The starting design is an antibody Fv modelled against L-2-amino-thiazoline-4-carboxylic acid hydrolase from Leptospiraceae, with its light chain resting largely on strands of the target and its heavy chain on neighbouring loops. All structures and changes in binding described here come from computation, and none has been confirmed by measurement.

Target sequence, possibly a single domain of the enzyme: MKEGKSEKPIRQLEEIEKEEIRDLLNAGWMTHDAMWFSHCVAEFGIEQTNRINRAAVRSMAAIEAKRIKKLLGMRTVESYDEIRHFVTTGFGLIRGSFMRFEFDFPGDNLFVWNVPRCFAHDGVKRLGQIERYECGIVERIIGWFEALGIGYSIDPAPNGCLMHRQGKCEMIIRLQAS

Starting design: VH: EVQLQESGPSLVKPSQTLSLTCSVTGDSGEDDYLSWIRKFPGNKLEYMGYINDGDETYYHPSLKSRISITRDTSKNQYYLQLNSVTTEDTATYYCARSNLKYWGQGTSVTVSS VL: DIVLTQSPATLSVTPGDSVSLSCRASQSIGLFLHWYQQKSHESPRLLIKYAIARVSGIPSRFSGSGSGTDFTLSINSVETEDFGMYFCQQSRTFPETFGGGTKLEIK

Predicted structure:
Amino acid sequence: MKEGKSEKPIRQLEEIEKEEIRDLLNAGWMTHDAMWFSHCVAEFGIEQTNRINRAAVRSMAAIEAKRIKKLLGMRTVESYDEIRHFVTTGFGLIRGSFMRFEFDFPGDNLFVWNVPRCFAHDGVKRLGQIERYECGIVERIIGWFEALGIGYSIDPAPNGCLMHRQGKCEMIIRLQAS
Amino acid sequence: EVQLQESGPSLVKPSQTLSLTCSVTGDSGEDDYLSWIRKFPGNKLEYMGYINDGDETYYHPSLKSRISITRDTSKNQYYLQLNSVTTEDTATYYCARSNLKYWGQGTSVTVSS
Amino acid sequence: DIVLTQSPATLSVTPGDSVSLSCRASQSIGLFLHWYQQKSHESPRLLIKYAIARVSGIPSRFSGSGSGTDFTLSINSVETEDFGMYFCQQSRTFPETFGGGTKLEIK
Repeated sequence: MKEGKSEKPIRQLEEIEKEEIRDLLNAGWMTHDAMWFSHCVAEFGIEQTNRINRAAVRSMAAIEAKRIKKLLGMRTVESYDEIRHFVTTGFGLIRGSFMRFEFDFPGDNLFVWNVPRCFAHDGVKRLGQIERYECGIVERIIGWFEALGIGYSIDPAPNGCLMHRQGKCEMIIRLQAS
Repeated sequence: EVQLQESGPSLVKPSQTLSLTCSVTGDSGEDDYLSWIRKFPGNKLEYMGYINDGDETYYHPSLKSRISITRDTSKNQYYLQLNSVTTEDTATYYCARSNLKYWGQGTSVTVSS
Repeated sequence: DIVLTQSPATLSVTPGDSVSLSCRASQSIGLFLHWYQQKSHESPRLLIKYAIARVSGIPSRFSGSGSGTDFTLSINSVETEDFGMYFCQQSRTFPETFGGGTKLEIK
């Protein structure tokens, strides 16, 4: 509505928009994840932390995909249109404002992933670990596809951090949709 | 609607530094690359380099010793410097945004004594 | 650097003709190939991204195909406003590179 935005008044819970709640919860989640990653690096080094982080992301993504599928009432996620709906709506449910991920479904069973700026790249670079970092961000989307039984191939291979290696994080994922 | 406008001198003498400005409007300035491209006489295009939202720069290897791309976020302006120009640097210079989806009008630069 | 070779250099046609423009890469670039149109005194205009994906607002007479090293831009029933230069560009490997262009001109 139009009310209450000209000055920044003290607000009641009922006045907080769902998008603001989503952003706050996602920021909290990502802050915890970043701090956990940072402390693991300090205790175990980057290589062991990469393995732990990627395993954790894959496990979480499998659970997350099932939750989103149930929330959306989708009996199957097999056709290109179903996959498009799942991914598009799923990202809308879980993204925070700091997640500047762009993606497109241009047809021909293609899914294009483009990240002009990556919070993980920036955070790991500030830790001085970017050279040996193995991307955990793409593992989430891969984990969704695998949990849903969707075959895929990725080009280029997401080894390390593409943003660091090439200055751009852009991938084409070919889906095995029915 | 994103709009880009290049500005700078149309004539530069050999051995001088070419300095161009790209002004961006209609864009929130969110997480995007700004690229510089030039088109030589004879319609040959060259991707010169770009700057990302974290101020990291990536330059064409043939230009790496002479090129600098910077920005001023408060003005939403981006700058190209090309040092020690020769007549081979005569070209139309463009800035572009969003993986070369949005282009400026271009500015023609002649390097001549 | 990845070299993109466009052929033919010039293509003379009558409005209503259907044409194909070729772009060949010196090594595989997957689907990381994009097509641009540039008319006289205008900036380049993105037509096709990722070899096959027509950009919103681009007429359906434009289509792209190919992958790896061989790519084609097709224009079905050329219209008078289609005359100009056409460039391919790869984004697989930095530095990103452009082809030499194909001039589409009226016969």

Binder residues carry the prefix H: or L: for the heavy or light chain, target residues carry none, and numbering is sequential along each chain. The light chain lies over L110, V112 and I172 and forms salt bridges with D104, D155 and K168. The heavy chain meets P116 and the Q166–K168 loop and pairs acidic side chains with R100, R117 and K125. Each round edits the incumbent, the best design so far, and is compared with it.

Round 1 makes the edit L:F32I in CDR-L1, where the phenylalanine lies against D155, P156, E170, M171 and I172. Predicted affinity falls sharply relative to the incumbent. The variant cannot be placed reliably on the target, so its contacts are unknown. A branched isoleucine probably cannot cover the broad patch spanned by a flat ring.

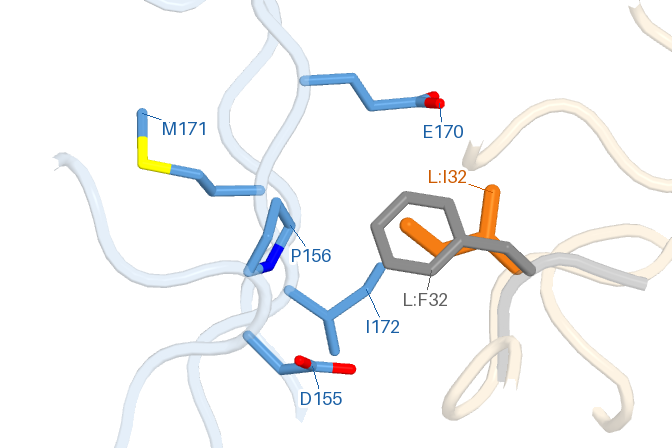
L:F32I with target residues D155, P156, E170, M171 and I172; in close-ups the old side chain is gray, the new one orange and the target's residues blue. Here and below, any dashes link polar atoms that lie close in one sampled model; some don't hold up in repeat predictions, and the text doesn't count them.

Round 2 tests L:G30P, at a CDR-L1 glycine that only grazes D155. The modelled hold on the target is far looser, and no dependable pose emerges. So light a contact does not explain the loss, but proline restricts the backbone and may distort the loop that presents L:L31 and L:F32.

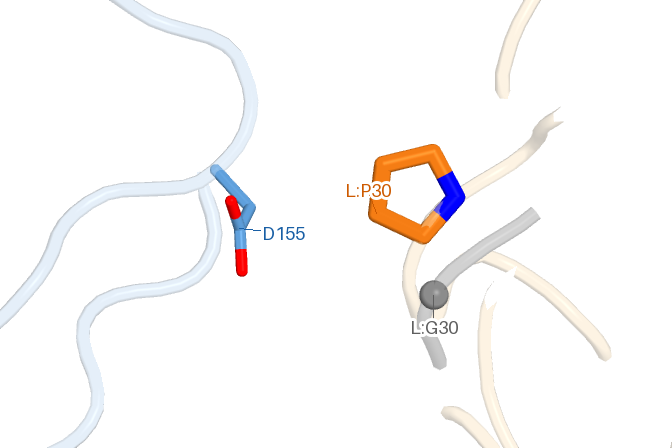
L:G30P beside target residue D155.

Round 3 introduces L:S91P in CDR-L3, replacing a serine in marginal contact with E170. The predicted association seems to hold, and the incumbent stays. The proline brushes K168 and E170, suggesting that the serine hydroxyl contributes little and that the backbone here accepts a ring.

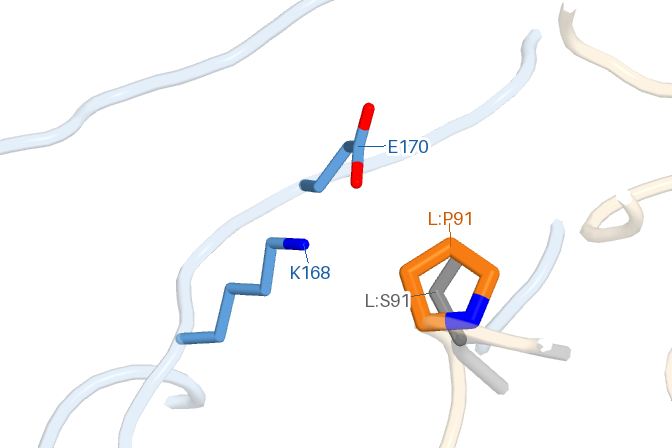
L:S91P with target residues K168 and E170.

Round 4 combines L:L31F and L:R92Q. The leucine sits on L110 and I172, while the CDR-L3 arginine forms a salt bridge with D155 and leans on P156. Computed affinity roughly matches the incumbent's, and neither edit is kept. L:F31 retains L110 and trades I172 for R174, whereas L:Q92 merely skims D155. The hydrogen bond from H:N99 to K168 and the contact of L:F32 with M171 also disappear. The larger ring may offset these losses, but the individual effects cannot be separated.

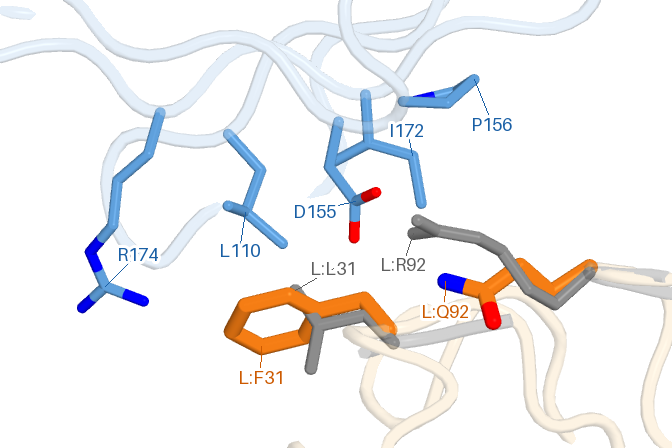
L:L31F and L:R92Q with target residues L110, D155, P156, I172 and R174.

Round 5 applies L:A53G, removing a CDR-L2 methyl group that rests on P106. The predicted hold is neither appreciably tighter nor looser, so the alanine stays. Glycine hardly reaches P106, but L:I52 gains contact with G107, which may compensate.

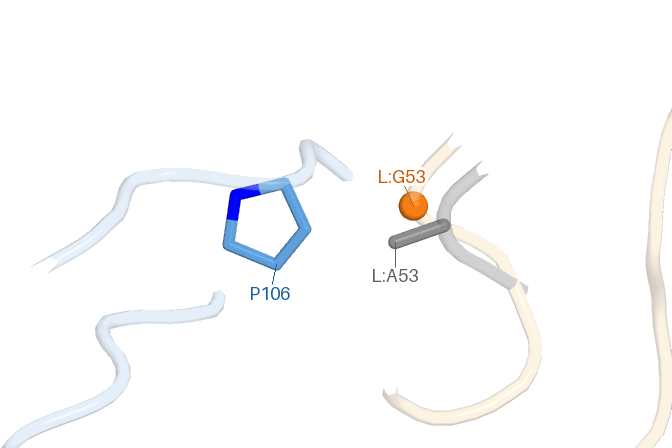
L:A53G beside target residue P106.

Round 6 pairs H:E30S with H:D31N in CDR-H1. The glutamate has only glancing contact with R100, while the aspartate lies against it in a salt bridge. The modelled association seems to improve, and this variant becomes the incumbent. H:S30 remains peripheral, and H:N31 keeps the packing on R100 with a hydrogen bond in place of the ion pair. Exposed salt bridges often yield little once the cost of shedding water is paid, so neutral polar groups may suit this edge better. Neither edit can be credited alone.

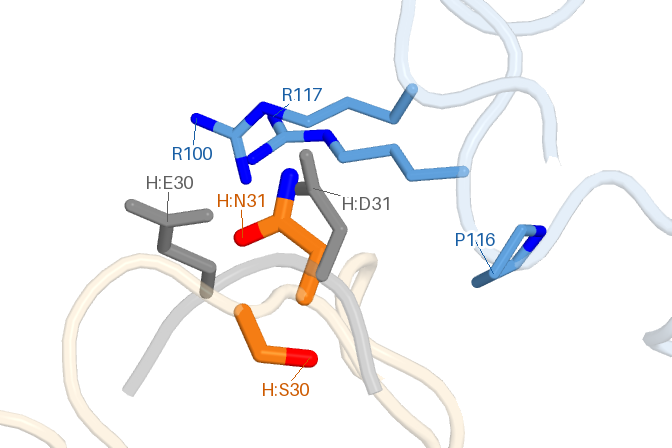
H:E30S and H:D31N with target residues R100, P116 and R117.

Round 7 makes H:Y33D, at a CDR-H1 tyrosine that lies against K168. Predicted affinity drops far below the incumbent's, and the model finds no trustworthy placement. Although aspartate could in principle pair with lysine, it is short and costly to bury, and the ring's packing surface is probably what this site needs.

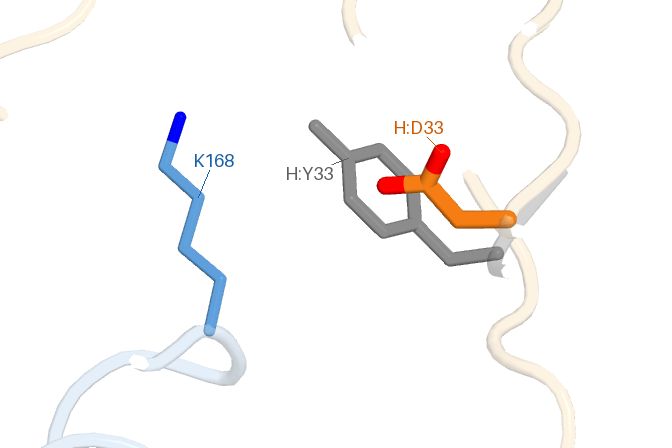
H:Y33D beside target residue K168.

Round 8 joins H:G29H and H:N52V. The CDR-H1 glycine has no persistent target contact, and the CDR-H2 asparagine just reaches M163. The computed hold is much looser. Neither new side chain engages the target steadily, although H:Y47 gains a hydrogen bond to K168 and H:Y50 packs against that lysine. These contacts do not account for the decline. Either edit might disturb its loop, since glycine and asparagine both adopt backbone angles that other residues resist.

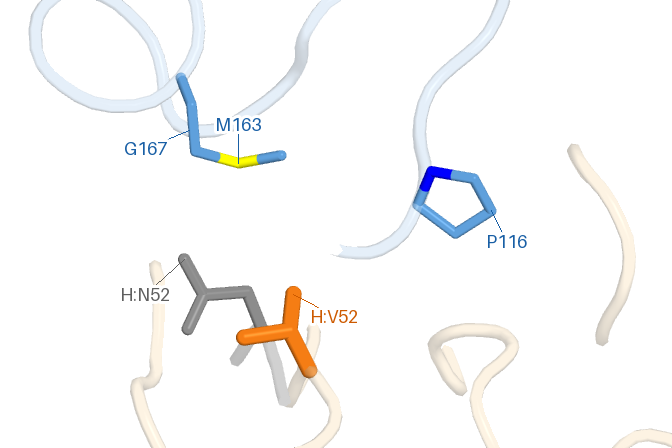
H:N52V with target residues P116, M163 and G167.

Round 9 tests L:Y50P in CDR-L2, where the tyrosine covers V112, E170 and I172 and hydrogen-bonds to E170. The predicted association seems to deteriorate. Proline touches L110, V112 and I172 but leaves E170, and the salt bridge from L:K49 to D104 is lost. New hydrogen bonds from H:Y33 to the V115 backbone and from H:Y47 to K168, with H:Y50 packing on K168, do not make up the difference. Reduced side-chain surface or backbone strain is a plausible cause.

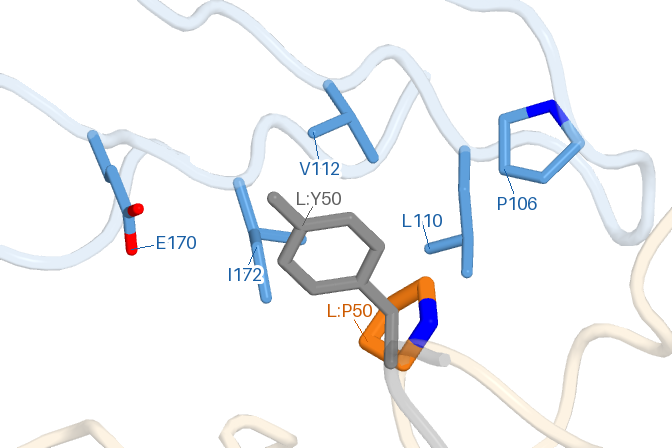
L:Y50P with target residues P106, L110, V112, E170 and I172.

Round 10 puts L:Y50W in place of the same tyrosine on V112, E170 and I172. Modelled affinity is about level with the incumbent's, and tyrosine is retained. Tryptophan covers V112 and I172, yet, like proline, gives up both the E170 hydrogen bond and the L:K49 salt bridge. Aromatic bulk or an unstrained backbone therefore seems to matter more than those polar links.

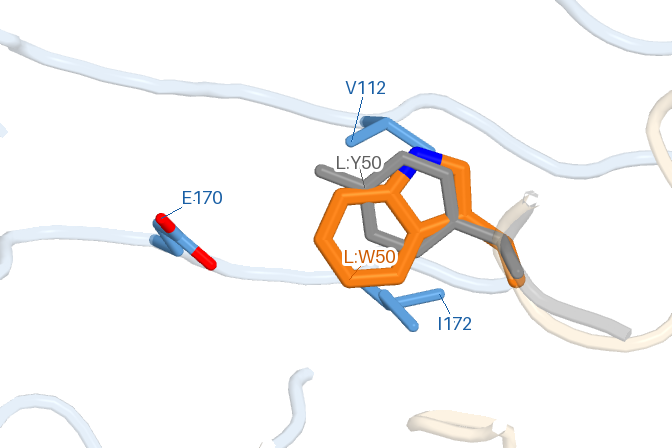
L:Y50W with target residues V112, E170 and I172.

Round 11 introduces H:E56T, replacing a CDR-H2 glutamate that forms a salt bridge with K125. The predicted hold is tighter, and the edit is carried forward. Threonine lightly touches D122, and H:Y58 gains a hydrogen bond to the M163 backbone. Removing a negative charge near the acidic D122 may be worth more than the salt bridge, and a shorter side chain may let the loop settle closer.

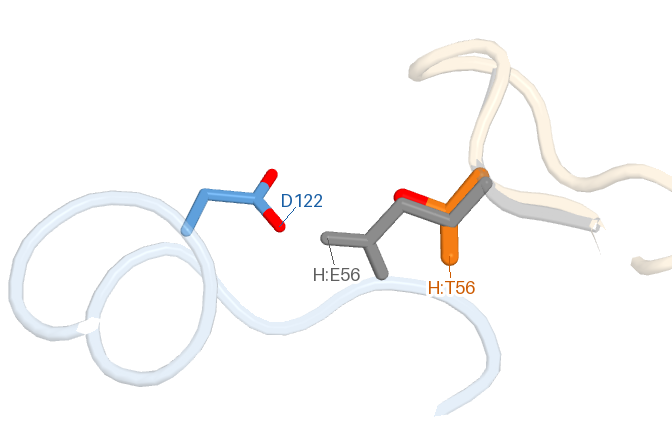
H:E56T beside target residue D122, with the old binder laid onto the new pose.

Round 12 applies L:F94M in CDR-L3, where the phenylalanine makes only slight contact with Q166. The computed association seems to improve, giving a new incumbent. Methionine lies along G167 and K168, and H:N31 gains a hydrogen bond to the R117 backbone. Meanwhile H:Y58 loses its packing on M163 and G167 and its recently gained hydrogen bond. A flexible nonpolar chain probably follows this loop more closely than a rigid ring does.

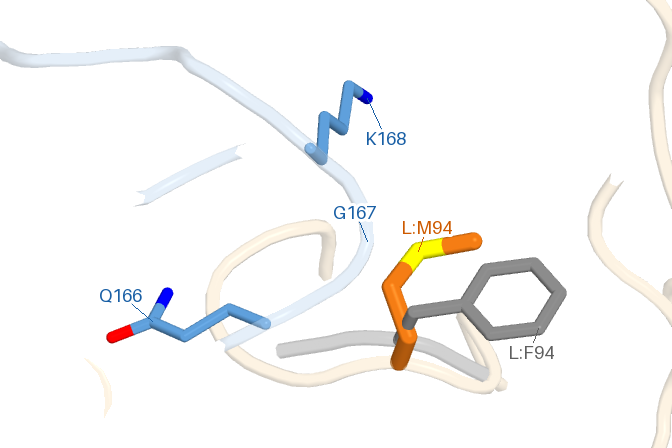
L:F94M with target residues Q166, G167 and K168.

Round 13 makes H:Y33F, removing the hydroxyl from a ring that now contacts P116, M163 and K168. Predicted affinity is essentially unchanged, and the incumbent stands. Phenylalanine keeps P116 and K168 but not M163, while L:M94 picks up Q166. Taken with the aspartate variant, this suggests that the ring matters and the hydroxyl is dispensable.

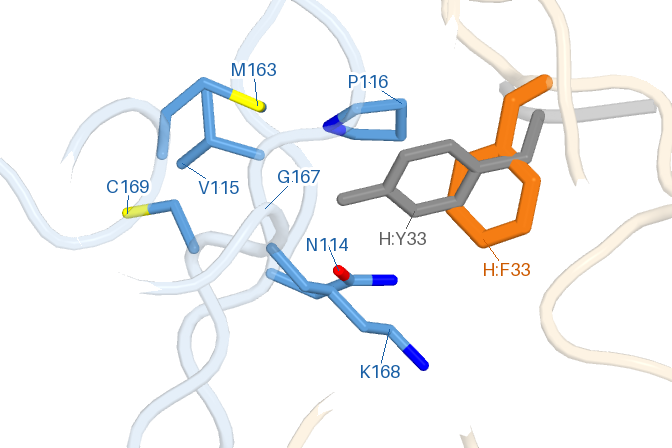
H:Y33F with nearby target residues, including P116, M163 and K168.

Round 14 tests H:G54H, at a CDR-H2 glycine just within reach of R117. The modelled hold is looser. Histidine packs on R117 and hydrogen-bonds to it, but H:N31 loses its contact with P116 and its bond to the R117 backbone. The added bulk appears to displace interactions more useful than those it creates.

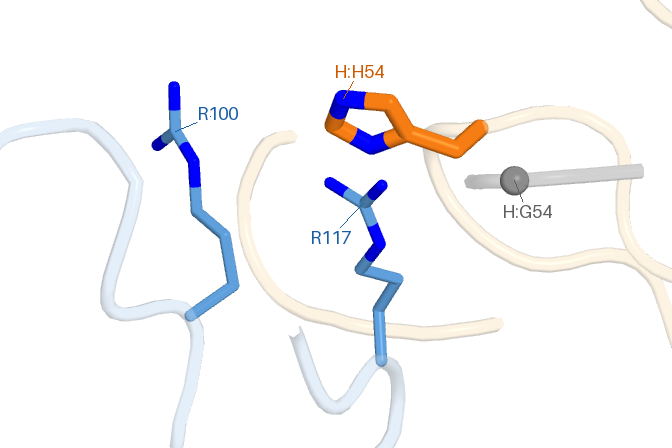
H:G54H with target residues R100 and R117.

The best design overall is the incumbent from round 12, carrying H:E30S, H:D31N, H:E56T and L:F94M. It is predicted to bind far better than the starting design, and its interface is modelled with confidence.

Final design: VH: EVQLQESGPSLVKPSQTLSLTCSVTGDSGSNDYLSWIRKFPGNKLEYMGYINDGDTTYYHPSLKSRISITRDTSKNQYYLQLNSVTTEDTATYYCARSNLKYWGQGTSVTVSS VL: DIVLTQSPATLSVTPGDSVSLSCRASQSIGLFLHWYQQKSHESPRLLIKYAIARVSGIPSRFSGSGSGTDFTLSINSVETEDFGMYFCQQSRTMPETFGGGTKLEIK

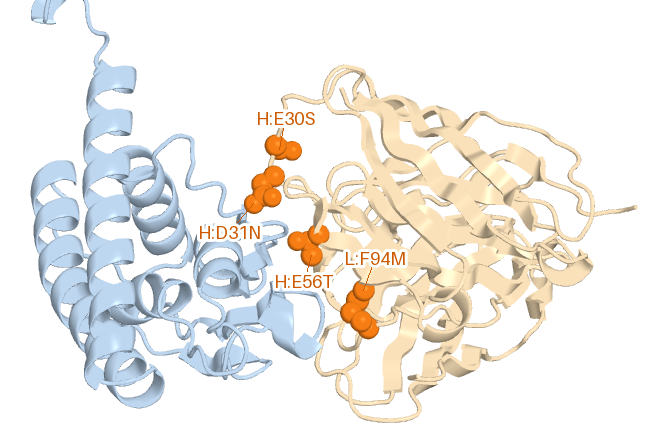
The whole final complex, with the target pale blue, the binder pale orange and the side chains that differ from the start as orange spheres.

Against this target, the predictions favor an aromatic core: phenylalanine at L:32 over the patch from P156 to I172, tyrosine or tryptophan at L:50 over V112 and I172, and tyrosine or phenylalanine at H:33 against P116 and K168. Flexible methionine at L:94 suits G167 and K168, with L:E96 still pairing with the lysine. At the heavy-chain rim they favor small neutral polar residues over acids: serine and asparagine together at H:30 and H:31, where the asparagine bonds to the backbone of R100 and R117, and threonine at H:56 near D122. They disfavor replacing the core rings with the smaller side chains tried, proline at L:30, histidine at H:54, and the combination of H:G29H with H:N52V.